The target is a DUF6881 domain-containing protein from Naumannella halotolerans.

Target sequence: MAKANHYIRVRWIHEYEELPVELYSELDSQGWELRKVEVFAGGRSQAADAYGGAGDTRLGGEPVLPIDEIALDPQFKPEFVDRREFEDAWRCARRSVARWAS

Starting antibody Fv, numbered sequentially along each chain: VH: QVQLVQSGAEVKKPGASVKVSCKASGYNVYRLLLHWVRQAPGQRLEWMGWILLGAAGTKYSQKFQGRVTITRDTSASTAYMELSSLRSEDTAVYYCAGRDLESFYKRGKLYWGQGTLVTVSS VL: DIQMTQSPSTLSASVGDRVTITCRASQSVVRSLAWYQQKPGKAPKLLIYDASSLQSGVPSRFSGSGSGTEFTLTISSLQPDDFATYYCQQSLGFTLTFGQGTKVEIK

Predicted starting complex, target first:
């Protein structure tokens, strides 16, 4: 495995407040989620990793599809992002988790 | 990975109501989109509506709007479908069928309940 | 409002035949298409999901193909257990629509 992990952001087009509107995923070379951030309407966010997650946010139980296959569904607008963009979302969600969990 | 268990068969008279339950268990039931469908004898599968099991969203088929109410008990991971003003034409097997919304970019397969026979006769 | 149309409505075949069933969507459902087998008095049994993915425990003689608006279920060599009604079903986003079914009968 010559490549490091990669990072995606998926906008999810829907009208339900209880579902995330953006998802950030840290993926291994096989597409397994290592970390995930869900962003909801209004800006709150929740994080998950191998040990669990805040609220309803959890890592998927199957590999994430290649980005070009995700894009075929008009509900989703995926794009690659760099590690820094992911880490910013992760840090923001971790601060938000402490507030929600208490 | 998700299991759906429905309540037992019912016999009803015309004009009555029926309420069928669907209990979900397994991974990530918080993100389950639960559909209700029915199949009358010799007929195709017919969509009635859906509910988000972990949220407040519902939607109903136009055909059943006004007669069907889909609700949930969040603490029991259970959805209910109530059909009122029953007629003999409502005799059918009623199914709940769930899709894990978290897997929608990994594929959404439906998990089916075992079905509930509702017989409407005088 | 996505309509799913199957063809043919009824198909007569013999054991060993290659059987092909077509499902057409009124608008693109991408790959959100499943195939089910149903026998009288039984719940539908999932065969194929995501257009071409074989469900665990389903014999490899079943295969699915297609994307967008046109999809095909193929049974490479029909077996006695395969005489049944087959349904396609789309689940794009929050919608769910079924085809009218294709009855596969013994010739």
């Amino acid at each position: 495995m010559a490549k490091a992990n990669h990072y995606i952001r998926v906008r999810w087009i829907h009208e339900y407040e209880e579902l995330p509107v953006e998802l950030y995923s840290e993926l291994d070379s096989q597409g397994w989620e290592l970390r995930k951030v869900e962003v909801f309407a209004g800006g709150r966010s929740q994080a998950a990793d191998a040990y669990g997650g805040a609220g309803d946010t959890r890592l998927g139980g199957e590999p994430v599809l290649p980005i070009d296959e995700i894009a075929l569904d008009p509900q989703f607008k995926p794009e690659f992002v760099d590690r820094r963009e992911f880490e910013d979302a992760w840090r923001c969600a971790r601060r938000s988790v402490a507030r929600w969990a208490s | 990975q998700v299991q759906l268990v429905q309540s037992g068969a019912e016999v009803k008279k015309p004009g009555a109501s029926v309420k069928v339950s669907c209990k979900a268990s397994g991974y990530n039931v918080y993100r389950l989109l639960l559909h209700w469908v029915r199949q009358a004898p010799g007929q195709r599968l017919e969509w009635m509506g859906w509910i988000l099991l972990g949220a407040a969203g519902t939607k109903y088929s136009q055909k059943f709007q006004g007669r069907v109410t889909i609700t949930r008990d969040t603490s029991a991971s259970t959805a209910y479908m109530e059909l009122s003003s029953l007629r003999s034409e409502d005799t059918a097997v009623y199914y709940c069928a769930g899709r894990d919304l978290e897997s929608f970019y990994k594929r959404g397969k439906l998990y089916w309940g075992q079905g509930t026979l509702v017989t409407v006769s005088s | 409002d996505i309509q799913m149309t199957q063809s043919p409505s009824t198909l007569s075949a013999s054991v060993g035949d290659r059987v092909t069933i077509t499902c057409r969507a009124s608008q693109s459902v991408v790959r959100s298409l499943a195939w089910y087998q149903q026998k009288p008095g039984k719940a539908p049994k999932l065969l194929i999901y995501d257009a071409s993915s074989l469900q665990s425990g389903v014999p490899s003689r079943f295969s699915g193909s297609g994307s967008g608006t046109e999809f095909t279920l193929t049974i490479s060599s029909l077996q006695p257990d395969d005489f049944a009604t087959y349904y396609c079903q789309q689940s794009l986003g929050f919608t769910l629509t079924f085809g009218q079914g294709t009855k596969v009968e013994i010739k």

All structures and binding outcomes here are predicted, not measured.

The first step is heavy E102M with light F94L. Heavy E102 forms a salt bridge with target K36 while sitting near target E38, and light F94 rests against target W12, Y16 and L19. Predicted binding is weaker, so the starting design remains the current lead. The methionine only grazes the target, and the leucine no longer reaches L19. Either the loss of a polar partner for K36 or the reduced hydrophobic coverage could be responsible.

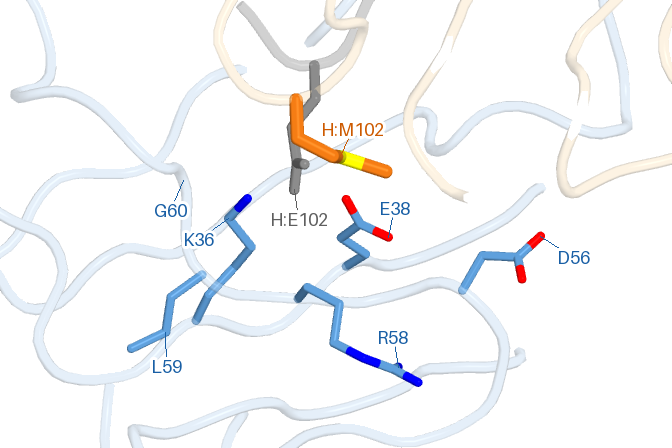
Heavy E102M near target K36, E38 and D56, with the old side chain gray, the new one orange and target residues blue. Dashes in these pictures mark polar contacts in a single prediction; the description keeps to bonds found in a majority of the models.

Step two combines heavy R31L/Y105T with light R31K. Heavy R31 pairs with target E38, heavy Y105 lies against target L23, V64 and I70, and light R31 brushes target L72. The variant ranks lower. The pose shifts, the E38 salt bridge disappears, the threonine holds only V64, and heavy F104 leaves target W12. Lost charge pairing and lost hydrophobic packing are both plausible causes.

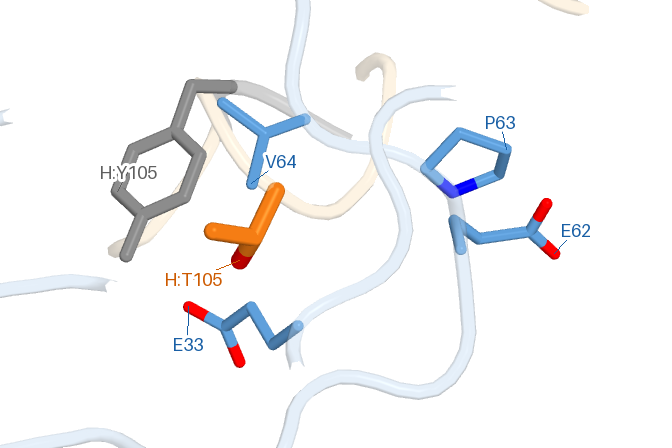
Heavy Y105T near target E62, P63 and V64, with the old binder laid onto the new pose.

Heavy K106R/R107M replaces two residues that form salt bridges with target E33 and E69, respectively. Computed binding is about level, and neither mutation is kept. R106 retains E33 and hydrogen-bonds to the backbone of target E62 and P63, while M107 meets target L65. These gains may offset the lost E69 pair.

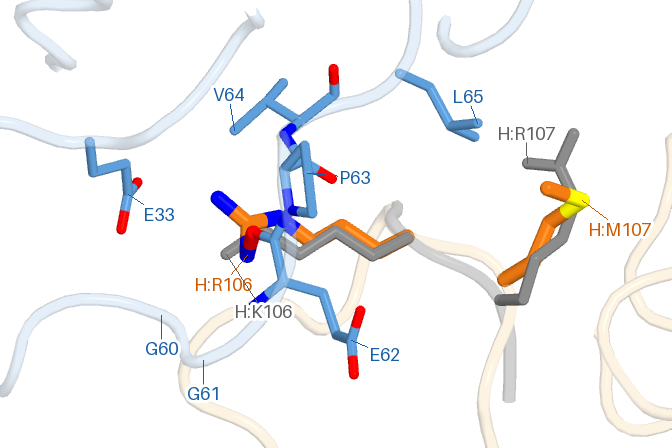
Heavy K106R/R107M beside target E33, E62, P63 and L65.

Next comes heavy G57L with light S32Y/L92Y. Of the old residues, only light L92 reaches the target, just brushing D73. Predicted affinity rises sharply, and this becomes the current lead. Heavy L57 contacts target Y16, light Y32 packs against and hydrogen-bonds to target D73, and light Y92 lies on target Q75. Larger side chains seem to turn three nearly idle positions into useful interface, though their separate shares are unknown.

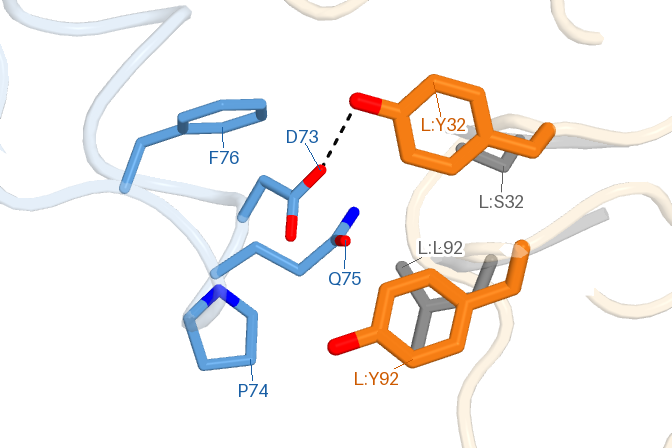
Light S32Y/L92Y with target D73, P74, Q75 and F76.

Step five pairs heavy G54N with light Y92M, changing a glycine that skims target D56 and the tyrosine on target Q75. The ranking hardly moves, and the current lead stands. The asparagine hydrogen-bonds to D56, and the methionine settles against target P74, suggesting an even exchange.

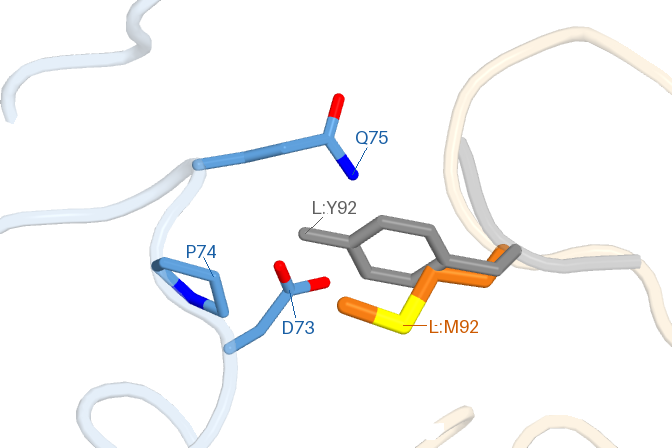
Light Y92M next to target D73, P74 and Q75.

Heavy Y27N/Y105L/R107I follows. In the current lead, heavy Y27 hydrogen-bonds to the backbone of target L59, heavy Y105 covers target V10, L23, V64, I70 and F76, and heavy R107 only grazes target E62. Predicted binding is essentially unchanged, so the set is dropped. N27 loses the L59 bond, but L105 keeps I70 and F76 and makes a backbone hydrogen bond with target L65. Leucine appears able to serve part of this hydrophobic patch.

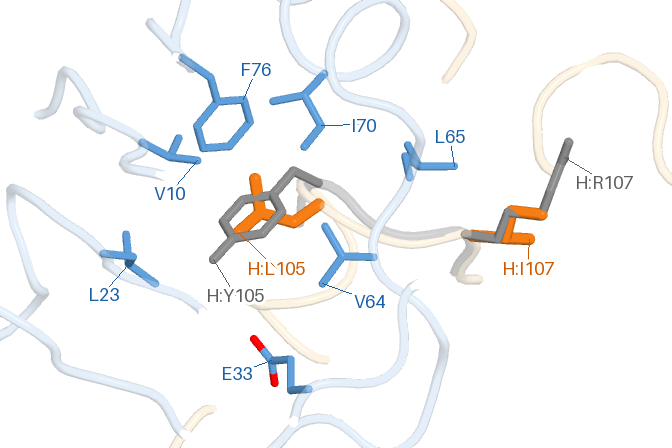
Heavy Y105L/R107I among target V10, L23, L65, I70 and F76.

Heavy G54E alone changes the glycine at the edge of target D56. It ranks alongside the current lead and is not adopted. The glutamate puts a like charge near D56, while heavy R31 gains contact with target L19. Any repulsion seems small or compensated.

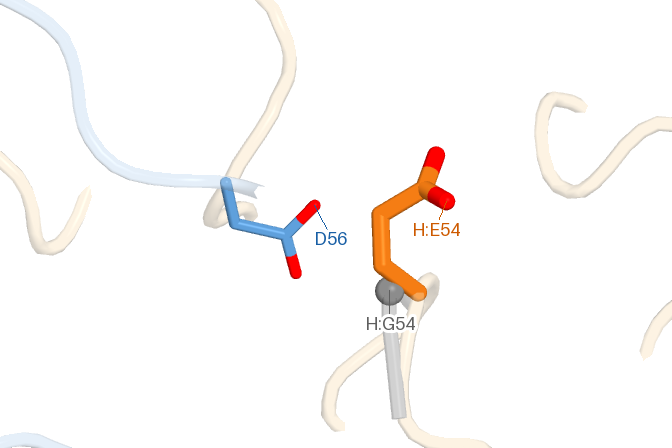
Heavy G54E beside target D56.

Step eight, heavy N28H, replaces an asparagine lying against target R58. Computed binding holds steady, and the asparagine stays. The histidine hydrogen-bonds to the backbone of target L59 and G61 and rests on G60. The added bonds bring no evident gain, perhaps because they replace the R58 contact.

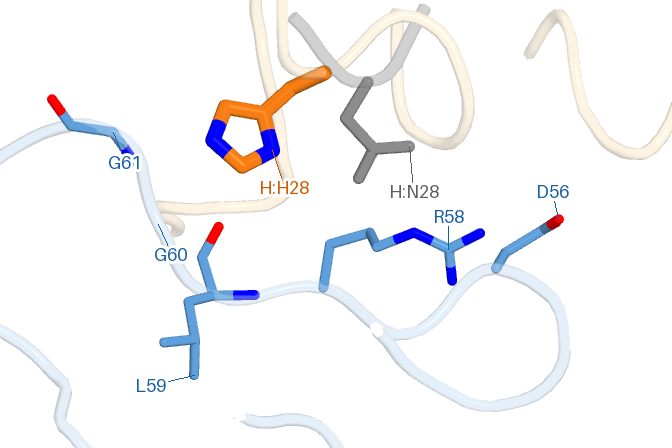
Heavy N28H with target R58, L59, G60 and G61.

Heavy R31Y/K106L/R107Y removes three positive charges: R31 pairs with target E38, K106 pairs with target E33 and lies along E62 to V64, and R107 brushes target E62. The design underperforms in silico. Y31 makes only glancing contacts and L106 has no stable partner, although Y107 reaches target L65. Giving up salt bridges on so acidic a surface is the likely cost.

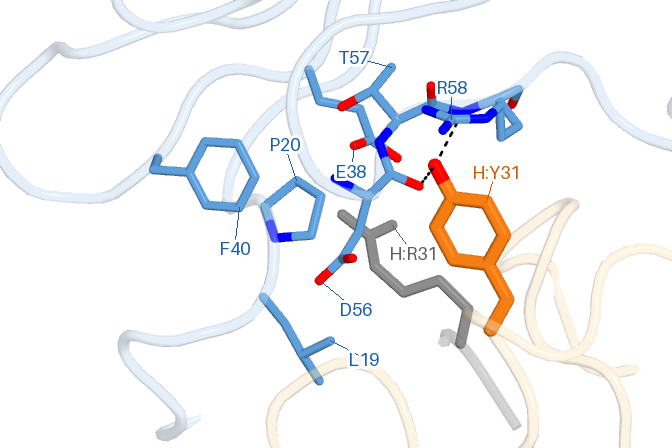
Heavy R31Y near target E38, D56 and T57.

In step ten, heavy F104I joins light G93L. The phenylalanine contacts target W12, Q75 and F76, and the glycine scarcely meets Q75. Predicted affinity is about the same, leaving the current lead in place. The isoleucine keeps W12 and F76, while the leucine finds no lasting contact. Heavy position 104 apparently does not require an aromatic ring.

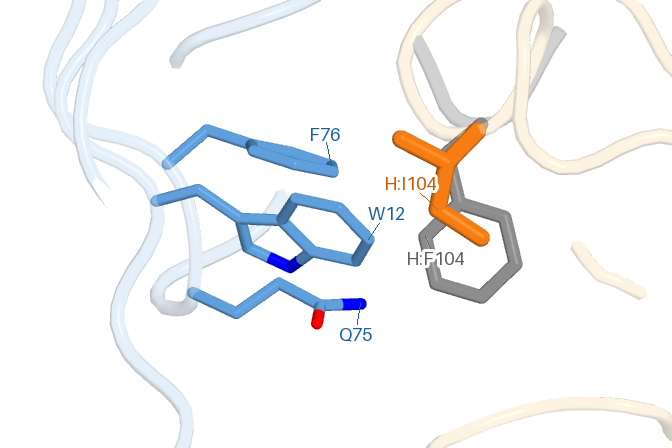
Heavy F104I against target W12, Q75 and F76.

Heavy L101D with light Y32R/Y92K places charges where the old residues contact target L19, D73 and Q75, respectively. Computed binding goes down. All three new side chains make only marginal contact, and heavy E102 loses its salt bridge with target K36. Neither positive residue pairs with D73, so packing seems to be surrendered with no electrostatic return.

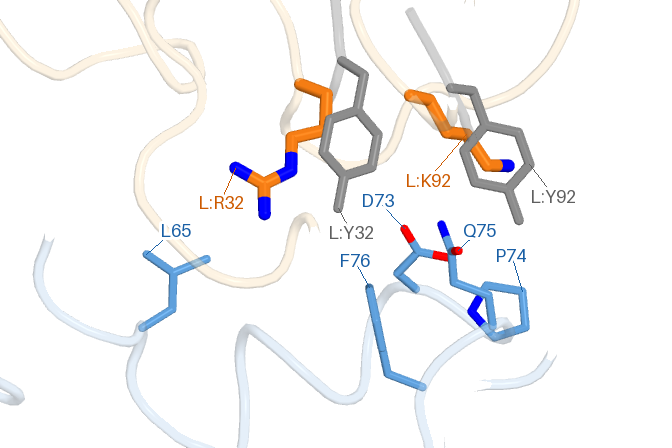
Light Y32R/Y92K near target L65, D73 and Q75.

Step twelve is heavy Y27D/A55E with light V30L, at residues touching target L59, E18 and D73, respectively. This combination ranks below the current lead. Heavy D27 loses the backbone bond, and heavy E55 keeps E18 but brings its charge close to target D56. Light L30 still meets D73, whereas light Y32 loses its hold there. Repulsion and the lost hydrogen bonds may all contribute.

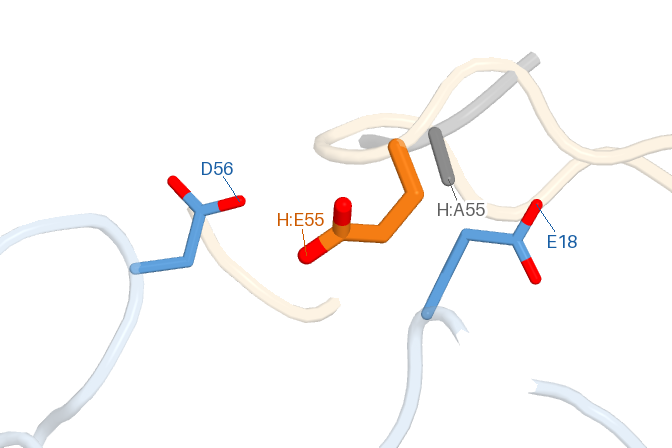
Heavy A55E with target E18 and D56.

Heavy A55I/Y105V is then combined with light Y32A. The old residues engage target E18, the hydrophobic patch around target I70, and target D73, in that order. Predicted affinity falls. Heavy I55 keeps E18, but heavy V105 contacts target E62 instead of the patch, and light A32 loses D73. As in step two, the pose shifts and heavy F104 leaves target W12, suggesting that short, beta-branched residues at heavy 105 anchor the loop poorly.

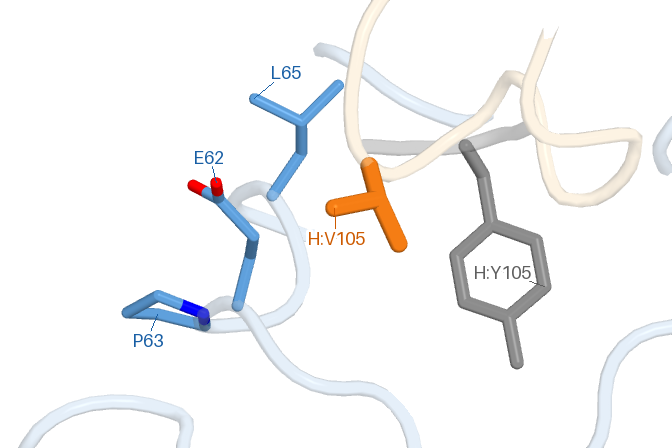
Heavy Y105V near target E62, P63 and L65, with the old binder laid onto the new pose.

Heavy K106R/R107G/G108S alters a lysine paired with target E33, an arginine grazing target E62 and a glycine with no stable partner. The variant performs much like the current lead in silico and is set aside. R106 contacts E62 without the E33 salt bridge, and the other two add little. This stretch appears tolerant, and the E33 pair dispensable.

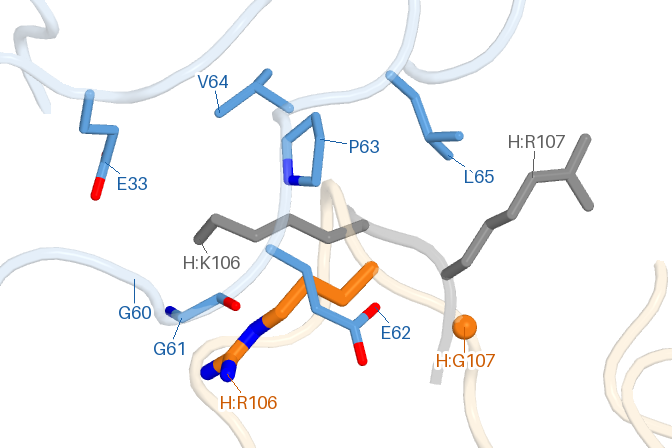
Heavy K106R/R107G beside target E33, E62 and V64.

Step fifteen is heavy Y30R, at a tyrosine resting on target D56. Predicted binding is stronger, and the mutation enters the current lead. The arginine preserves the packing and adds a salt bridge to D56, while heavy N28 gains a hydrogen bond to that residue's backbone. Here the gain belongs to one mutation, probably because it supplies complementary charge without sacrificing contact.

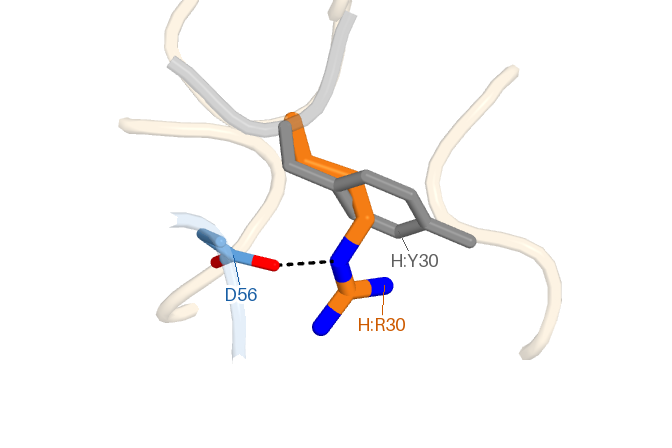
Heavy Y30R beside target D56.

Heavy Y27F/L57D/Y105F comes next. Y27 bonds to the backbone of target L59, L57 lies on target Y16 and E18, and Y105 contacts target V64, I70 and F76. The result ranks lower. F27 loses contact, and D57 keeps only Y16, placing an acid where leucine met E18. F105 remains well packed in the hydrophobic patch, so the other two mutations are the likelier causes.

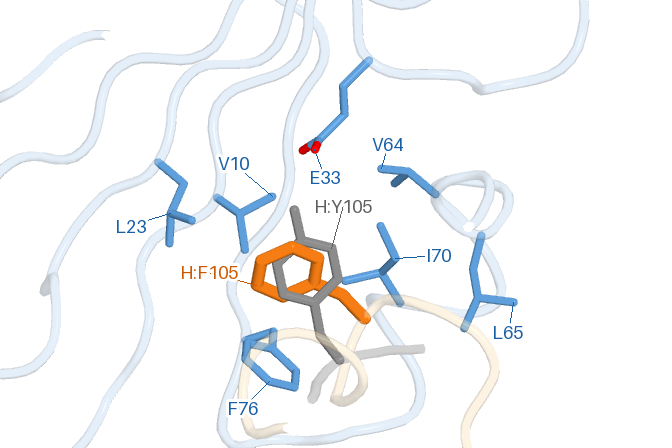
Heavy Y105F among target V10, L23, I70 and F76.

Heavy E102D/F104P changes the glutamate paired with target K36 and the phenylalanine on target W12 and F76. It outperforms the current lead in silico and replaces it. D102 holds K36 through a backbone hydrogen bond in place of the salt bridge, and P104 adds target L23 to W12 and F76. Elsewhere, heavy R107 pairs with target E69, light Y92 hydrogen-bonds to target D73, and light F94 reaches target H14. Proline may stiffen the loop in a favorable shape, but neither mutation is tested alone.

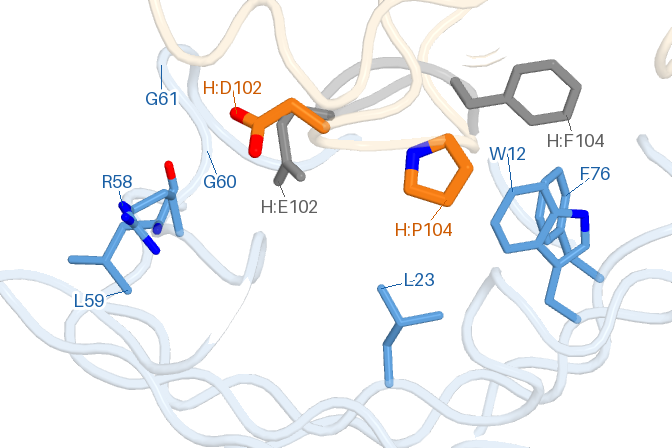
Heavy E102D/F104P with target W12, L23, G60 and F76.

Step eighteen is heavy Y27I/A55K, where the tyrosine bonds to the backbone of target L59 and the alanine touches target E18. Computed binding drops. K55 keeps E18 and forms a salt bridge with target D56, but I27 has no stable contact. Packing is also lost between heavy N28 and target R58, heavy Y105 and target L23, and light F94 and target H14. These losses seem to outweigh the new charge pair.

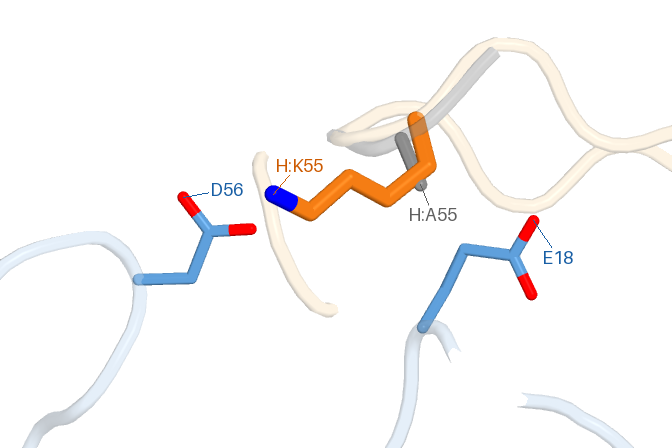
Heavy A55K with target E18 and D56.

The best design is the one from step seventeen. It carries heavy Y30R/G57L/E102D/F104P and light S32Y/L92Y, ranks far above the start, and has a confidently predicted interface.

Its sequence: VH: QVQLVQSGAEVKKPGASVKVSCKASGYNVRRLLLHWVRQAPGQRLEWMGWILLGAALTKYSQKFQGRVTITRDTSASTAYMELSSLRSEDTAVYYCAGRDLDSPYKRGKLYWGQGTLVTVSS VL: DIQMTQSPSTLSASVGDRVTITCRASQSVVRYLAWYQQKPGKAPKLLIYDASSLQSGVPSRFSGSGSGTEFTLTISSLQPDDFATYYCQQSYGFTLTFGQGTKVEIK

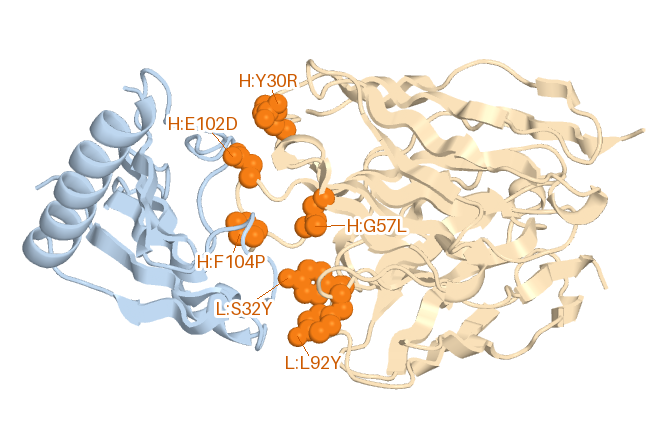
The whole final complex, with the target pale blue, the binder pale orange and side chains that differ from the start as orange spheres.

The predictions favor a hydrophobic center flanked by positive charges and hydrogen-bonding tyrosines. Heavy 104 suits a nonpolar residue against target W12 and F76, with proline in the best design. Heavy 105 suits tyrosine, or leucine, on the patch around target I70 and F76. Heavy W50, L52, L57 and L101, together with light F94, cover target Y16 and L19. Around this center, the models favor arginines at heavy 30 and 31 for target D56 and E38, an acidic residue at heavy 102 by target K36, and tyrosines at light 32 and 92 for target D73 and Q75. Heavy Y27 is worth keeping for its bond to the target L59 backbone, although one asparagine variant holds level. Heavy 54 and 107 appear permissive.

The predictions disfavor combinations that put threonine or valine at heavy 105, place acids at heavy 27, 55, 57 or 101, or remove heavy R31 or light Y32, though none of these changes is isolated. New contacts are most promising when they leave the existing packing intact.